A tryptophan, sharing a helix with a tyrosine and a histidine, marked the binding site on the target, an IS110 family transposase from Eubacteriales. Variants of a 79-residue minibinder were compared in turn with the incumbent, the best design up to that point. Every structure and every effect on binding came from computational prediction, and none was measured.

Target sequence: MYYLFEHDGVICTRADLIEYLWDNRLYSDTSYHNEELKSLTRYRFDKVKERAKLKSSVSRLVCILFPELERLVPTLHMASVYALLCEFPSADAVANAHLTRLSNLLFDSSKGRYGKDTAVMFRDAARSSIGSHMPAKSLELKHTIKLIRELAIEIDEIEAAIKRIMDKEIQSPIFTIPGISYRMGAMIIAEIGDFSRFDSADKIFAYAGMSPSTYQSGQLDNCYSHMEKRGSRYLRYALYNATKYVCHWDKSFGAYLEKKRSEGKHYNVAISHAAKKLVRLIFAMEKSGKAYLPTA

Starting binder: MEVDLTEEELAEIEEKGYELYKKYLPNFDKDTLEDLSDAVESVFYQTVNYLQNAGIPITLESVLEEMDEVLKFIKEMEQ

Modelled complex:
């Protein structure tokens, strides 16, 4: 249904009015794009958690159906292992596979890294496997892998949408900080939103729930917890992970982290101090618009 | 050139990335918000971003060497 509005003596549609409001007069373009970015970064985060649960299910099913396989590969969660299990979802299926088919499947799915020698190794392990013959679990394994592959496609689409907003609509100097990628930087920007809504960088840091006193009070393992926390768990996640890389690649942050560690502080407390320093830098950079100049 | 990694090189980076995580961060699966494949992919993209900003050519060797160094650093800091 179209709504017709008058603007400067011209009849315009609802879409024209919304575009006008977003462009110039009643809404900041930054505010609109920040809300879109926040939706996308949170959606990606939730989809990744969904995929992680399915990957845990794959590991449990393989432990029942072909337990020896985990020791033969760096991880079960490689494209070549998924291709194998989609066609041969049990030790007995792999044990009875034609070697040429198995070899070709592994070669194609590993981009040439796995060939006949790997196929022989997998089939020999399968032929002596203690894995259980459980057709219902083999069906579940195949379906679980198919869901993981679909989630991977969806996550790629979300990341493309995030990258488009970051490239076209939200230009931030924080990506000049060594260790800030589009993923982490996009989440930081989205969760903070309008930086002017915070009186100081310390308010942003408190919003993330990363206080050093929190870590000193015995909340050591909460940095990676799936449990809900007050404040933005997404911002806390992004800052904690970004700070690790910034401390590695930026000498000033690295020296600061080493200083806190040498004072006897636990790693999580030291990283929280470095994260506070990072938030102060980000806040100053967003206000000034200036790129980061590394202290070599 | 600095973005020209072949499919074979990307597959090797993925495989070696899992090996590096097991080597340095064997407790990764505990209390994480991402799965291991996302963590390896994240280190890779962060490494590529760093190499680009530093003007260092992006090759299989430079990527794997830098991924090794950053994961080693994280392990050492968590001790």
């Amino acid at each position: 249904m179209y709504y017709l509005f008058e603007h400067d003596g011209v009849i315009c549609t609802r879409a024209d009015l919304i575009e006008y409001l977003w462009d110039n007069r009643l809404y900041s373009d930054t505010s609109y794009h920040n809300e879109e970015l926040k939706s996308l970064t949170r959606y990606r985060f939730d989809k990744v958690k969904e995929r992680a649960k399915l990957k845990s299910s794959v590991s449990r099913l393989v432990c029942i159906l072909f337990p020896e396989l985990e020791r033969l590969v760096p991880t079960l969660h490689m494209a070549s292992v998924y291709a194998l299990l989609c066609e041969f979802p049990s030790a007995d299926a792999v044990a009875n596979a034609h070697l040429t088919r198995l070899s070709n499947l592994l070669f194609d799915s590993s981009k040439g890294r796995y060939g006949k020698d790997t196929a022989v190794m997998f089939r020999d392990a399968a032929r002596s496997s203690i894995g259980s013959h459980m057709p219902a679990k083999s069906l579940e394994l195949k379906h679980t892998i198919k869901l993981i592959r679909e989630l991977a496609i969806e996550i790629d689409e979300i990341e493309a949408a995030i990258k488009r907003i970051m490239d076209k609509e939200i230009q931030s100097p924080i990506f000049t900080i060594p260790g800030i990628s589009y993923r982490m930087g996009a989440m930081i920007i989205a969760e903070i939103g309008d930086f002017s809504r915070f009186d100081s960088a310390d308010k942003i840091f408190a919003y993330a729930g990363m206080s050093p006193s929190t870590y000193q009070s015995g909340q050591l393992d909460n940095c990676y917890s799936h449990m809900e926390k007050r404040g933005s768990r997404y911002l806390r996640y992004a800052l904690y992970n970004a700070t690790k890389y910034v401390c590695h690649w930026d000498k000033s942050f690295g020296a600061y982290l080493e200083k806190k560690r040498s004072e006897g502080k636990h790693y999580n407390v030291a990283i929280s101090h470095a994260a506070k320093k990072l938030v102060r830098l980000i806040f100053a950079m967003e206000k000034s618009g200036k790129a980061y100049l590394p202290t070599a | 050139m600095e973005v020209d990694l072949t499919e074979e090189e990307l597959a090797e980076i993925e495989e070696k990335g899992y090996e590096l995580y097991k080597k340095y961060l064997p407790n990764f699966d505990k209390d994480t918000l991402e799965d291991l494949s996302d963590a390896v992919e994240s280190v890779f993209y962060q490494t590529v971003n760093y190499l680009q900003n530093a003007g260092i050519p992006i090759t299989l060797e430079s990527v794997l060497e830098e991924m090794d160094e950053v994961l080693k650093f994280i392990k050492e800091m968590e001790q």

The binder's second and third helices met the target's aromatic patch of Y245, H248 and W249. The second also faced the basic target residues R51, K55 and R183, while the first lay against target loops.

The first design carried E69→L, at a third-helix glutamate that only grazed target H248. Predicted binding was far weaker, and the starting binder remained the incumbent. The variant could not be placed reliably on the target, and so slight an original contact did not explain the loss.

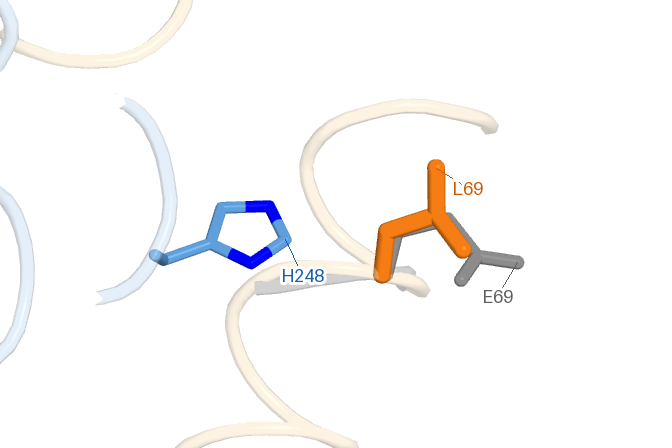
E69→L beside target H248, overlaid on the earlier pose, with the old side chain gray, the new one orange and the target blue. Each close-up shows one of several predicted models, with close polar atoms joined by dashes; the description keeps to bonds found in a majority of the models.

The next design paired L33→W, at a loop leucine that brushed target K49, with E78→M, at a third-helix glutamate resting on target Y267. The pair weakened predicted binding greatly and was dropped. No dependable pose emerged. The bulk of tryptophan or the loss of a negative charge may have been responsible, but the two were not separated.

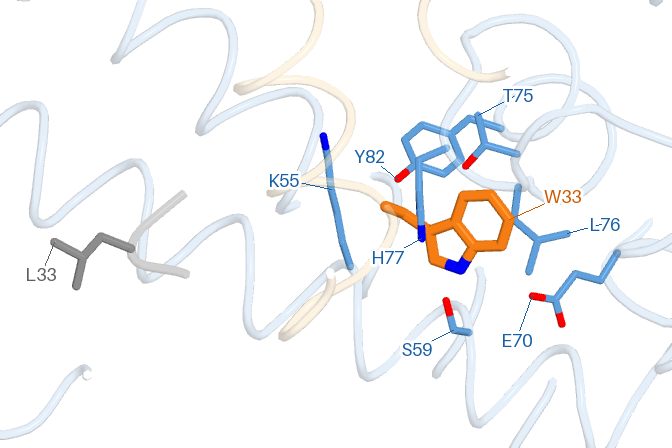
L33→W overlaid on the earlier pose, among target residues including K55, S59, T75 and H77.

F73→W enlarged a third-helix ring that lay against target C247, H248 and L257. Predicted binding came out weaker, so the phenylalanine stayed. The variant's placement was uncertain, leaving it a conjecture that the larger indole fitted this surface poorly.

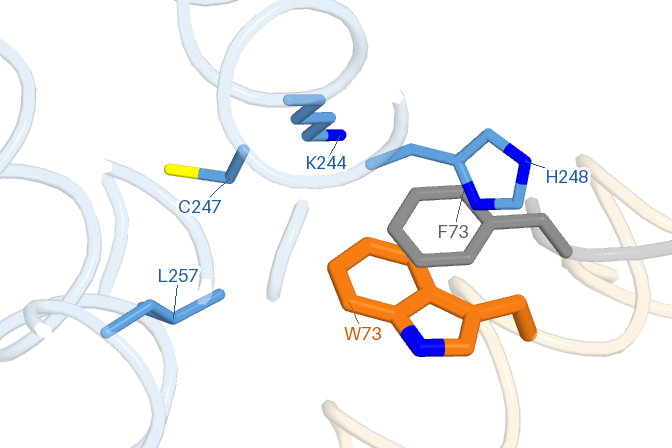
F73→W with target K244, C247, H248 and L257.

In the second helix, D38→Q replaced an aspartate that formed a salt bridge with target R51. The result was far weaker predicted binding, and the mutation was discarded. Although no reliable contacts could be read, a neutral amide cannot form a salt bridge, which suggested that this basic part of the target favored an acid.

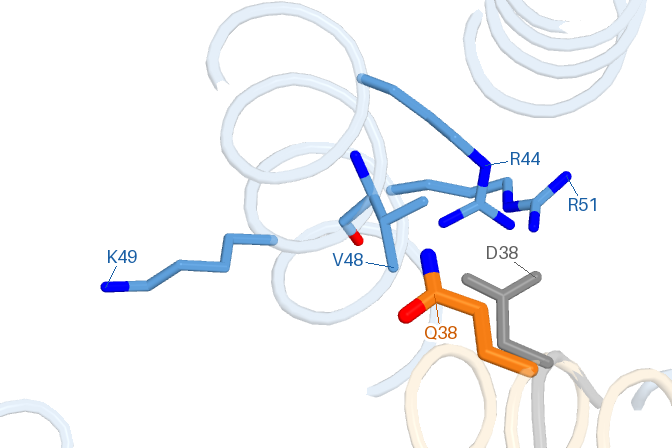
D38→Q overlaid on the earlier pose, near target R44, V48, K49 and R51.

One turn further along, S42→D changed a serine in marginal contact with target M184. Predicted binding became far stronger, and this design took over as the incumbent. The aspartate formed a hydrogen bond with target S181, and in the first helix, binder E15 and Y18 gained contacts with target Y114 and M78, respectively. A carboxylate is a good acceptor for a serine hydroxyl, and its charge probably also suited the nearby target R183.

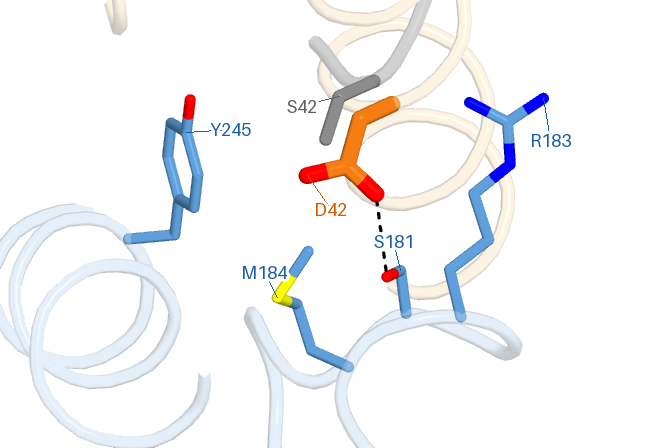
S42→D with target S181, R183, M184 and Y245.

Two third-helix mutations came together in E66→F and F73→Q. The glutamate had been hydrogen-bonded to target W249, and the phenylalanine had touched target C247 and H248. Relative to the new incumbent, predicted binding was far weaker, and neither was kept. Binder F66 lay against target W249 without the hydrogen bond, while Q73 hydrogen-bonded to target H248 but no longer reached C247. Losing the bond to the tryptophan was a plausible cause, though it was not tested alone.

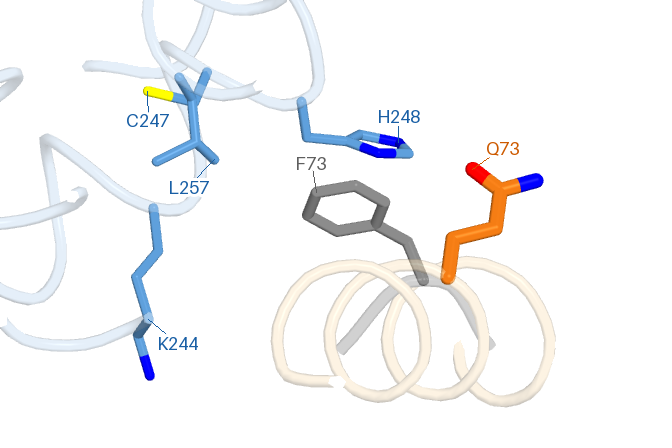
F73→Q with target K244, C247, H248 and L257.

N49→D placed a charge at a second-helix asparagine that, in the incumbent, only skimmed target F175, I177 and I180. Predicted binding was essentially unchanged, and the incumbent stood. The aspartate touched target S181 and hydrogen-bonded to the backbone of target Y182. The pose also shifted, trading some first-helix contacts for others, so gains and losses may have cancelled.

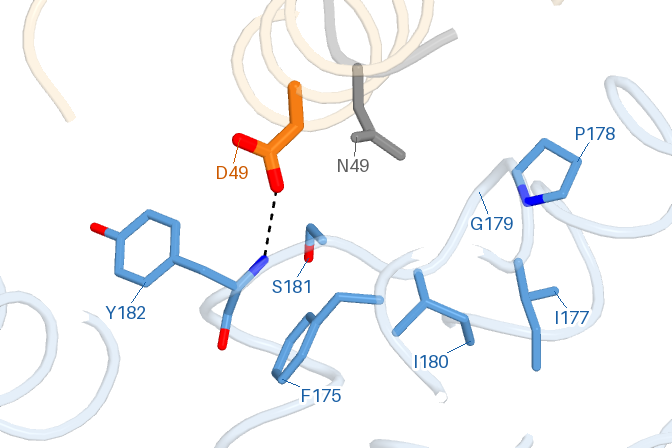
N49→D beside target F175 and the stretch from I177 to Y182.

Another design combined N49→A, at the same lightly engaged asparagine, with Q46→E, at a glutamine lying against target G179, S181, Y245 and W249. These made little difference to predicted binding and were not retained. Binder E46 kept both aromatic contacts and hydrogen-bonded to target S181, which binder A49 also touched. Neither original amide appeared essential.

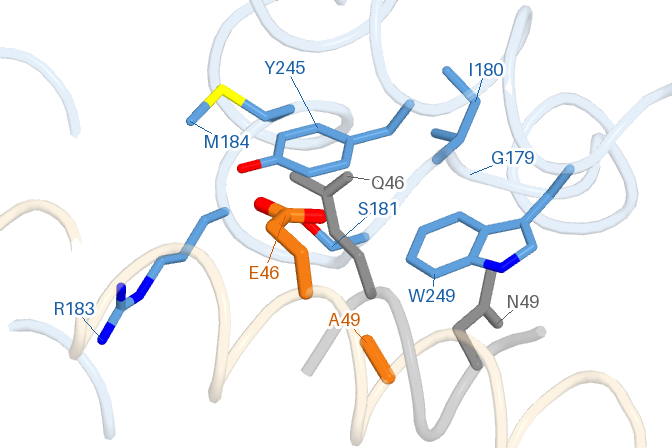
Q46→E and N49→A with target residues including G179, S181, Y245 and W249.

E12→M replaced a first-helix glutamate salt-bridged to target R113, and the accompanying V70→W replaced a third-helix valine seated against target Y245, H248 and W249. Predicted binding fell steeply, and both were set aside. The methionine still touched target R113 but without the charge pairing, and the tryptophan met target K244, Y245 and H248 but not W249. Either the lost salt bridge or crowding at the aromatic patch could have accounted for the drop.

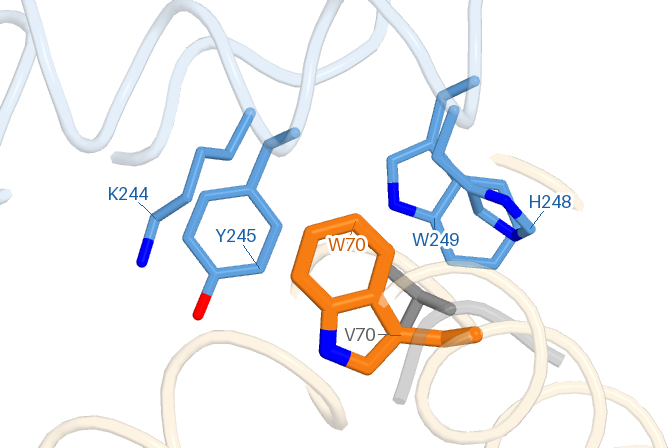
V70→W with target K244, Y245, H248 and W249.

D29→T, at a loop aspartate just within reach of target H77, was joined by M77→F in the third helix. That methionine had contacted target L257 and Y267, with a backbone hydrogen bond to target R261. Predicted binding stayed about level, leaving the incumbent in place. The threonine made no consistent target contact. The phenylalanine kept both packing partners and added target I271, but binder E78 lost its contact with target Y267, perhaps offsetting the gain.

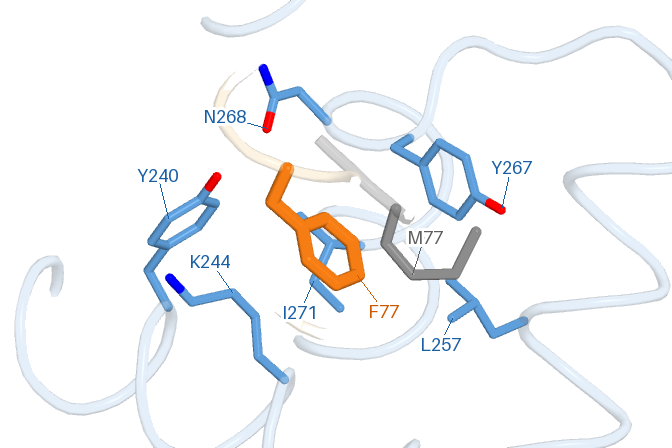
M77→F, with the earlier binder overlaid on the new pose, near target L257, Y267 and I271.

Q46→A shortened the glutamine lying against target G179, S181, Y245 and W249, while E78→Q neutralized a glutamate that paired with target K244 and touched target Y267. Predicted binding was stronger, and both mutations joined S42→D in the incumbent. The alanine kept all of those partners except S181, and the new glutamine kept only Y267. Binder D42 now contacted target M184 and hydrogen-bonded to target Y245. A smaller neighbor may have let this aspartate settle more closely, although the gain could not be assigned to either mutation alone.

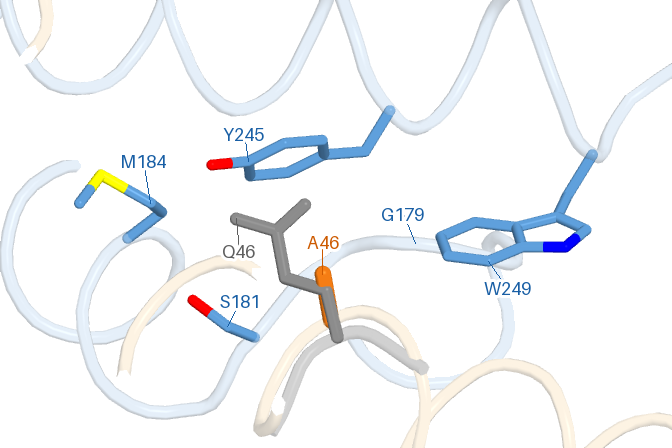
Q46→A with target G179, S181, M184, Y245 and W249.

L33→P and N49→S were then made together. In this incumbent, the leucine lay against target F45, V48, K49 and Y237, and the asparagine hydrogen-bonded to the target backbone at F175, G179 and I180. Predicted binding hardly moved, and the pair was not adopted. The proline merely grazed target A52, and the serine kept only the bond to target I180. New contacts elsewhere, including binder E34 against target Y237, may have compensated.

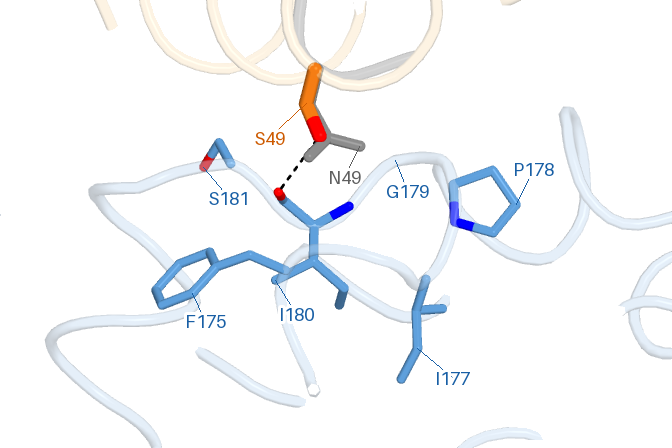
N49→S beside target F175 and the loop from I177 to S181.

Two methionines entered the third helix through F73→M and Q78→M, where the phenylalanine had covered target C247, H248 and L257 and the glutamine had touched target Y267. This design roughly matched the incumbent in predicted binding and did not replace it. Binder M73 retained only target H248, and binder M78 stayed on target Y267. The ring's broader contact seemed dispensable, though a new salt bridge from binder K30 to target E70 could have masked a cost.

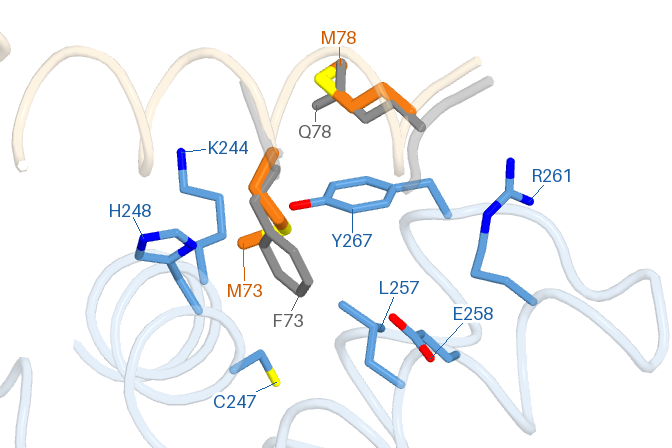
F73→M and Q78→M with target residues including C247, H248, L257 and Y267.

M77→E put an acid in place of the methionine that contacted target L257, E258 and Y267. No appreciable change in predicted binding followed, and the methionine was kept. Despite lying near the like charge of target E258, the glutamate preserved the other two contacts and the backbone hydrogen bond to target R261. The position appeared tolerant of quite different side chains.

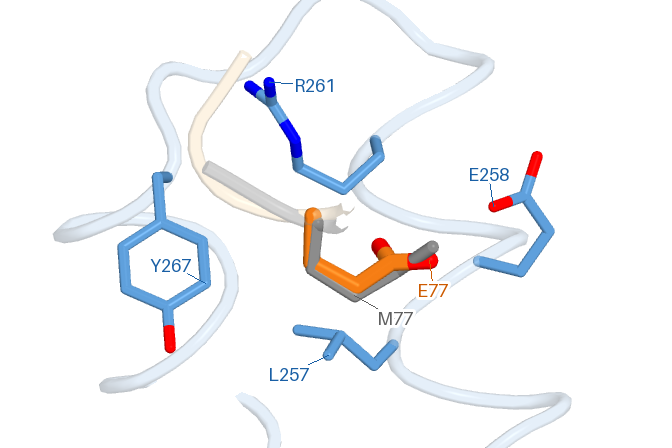
M77→E with target L257, E258, R261 and Y267.

E34→V, at a loop glutamate with only a glancing contact to target A52, was combined with F73→N, at the ring covering target C247, H248 and L257. Predicted binding was about the same, and the incumbent held. The valine settled against target F45, V48 and K49, whereas the asparagine touched only target H248. Added nonpolar contact in the loop may have balanced what the third helix gave up.

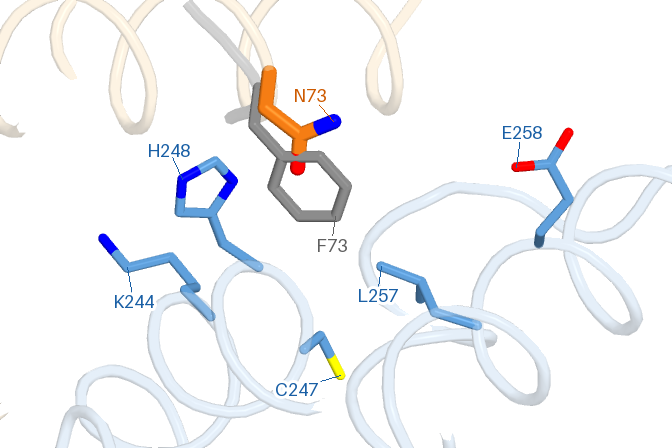
F73→N with target K244, C247, H248, L257 and E258.

The best design overall carried S42→D, Q46→A and E78→Q. Its predicted binding was far stronger than that of the starting binder, and its interface was modelled with confidence.

Final binder: MEVDLTEEELAEIEEKGYELYKKYLPNFDKDTLEDLSDAVEDVFYATVNYLQNAGIPITLESVLEEMDEVLKFIKEMQQ

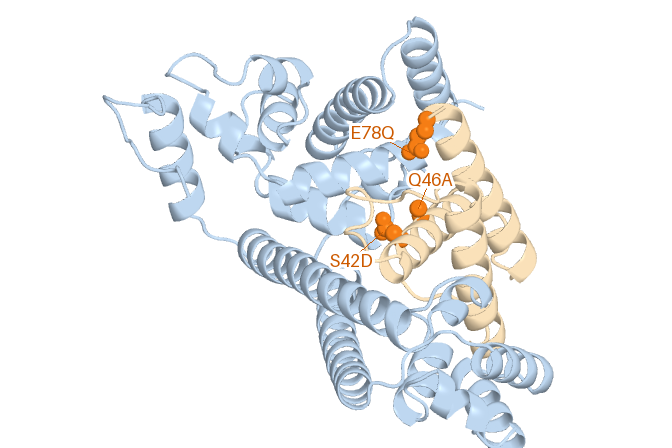
The final complex, with the target pale blue, the binder pale orange and the side chains that differ from the start as orange spheres.

Overall, the predictions favored an acidic second helix. The clearest evidence was for aspartate at binder position 42, beside target S181, M184 and Y245, and at position 38, which paired with target R44 and R183 in the final complex. At the aromatic patch they favored a small alanine at binder position 46, a hydrogen-bonding glutamate at 66 and a compact valine at 70. Those three preferences rested on paired mutations, as did those for glutamine at 78 and for glutamate at 12, facing target R113.

Binder positions 49 and 77 accepted varied side chains, and 73 accepted methionine or asparagine in paired designs. The changes to avoid, judged by predicted binding, were removing the acid at binder position 38 or 69 and enlarging 73 to tryptophan. With less certainty, the same applied to bulky aromatics at 33, 66 and 70.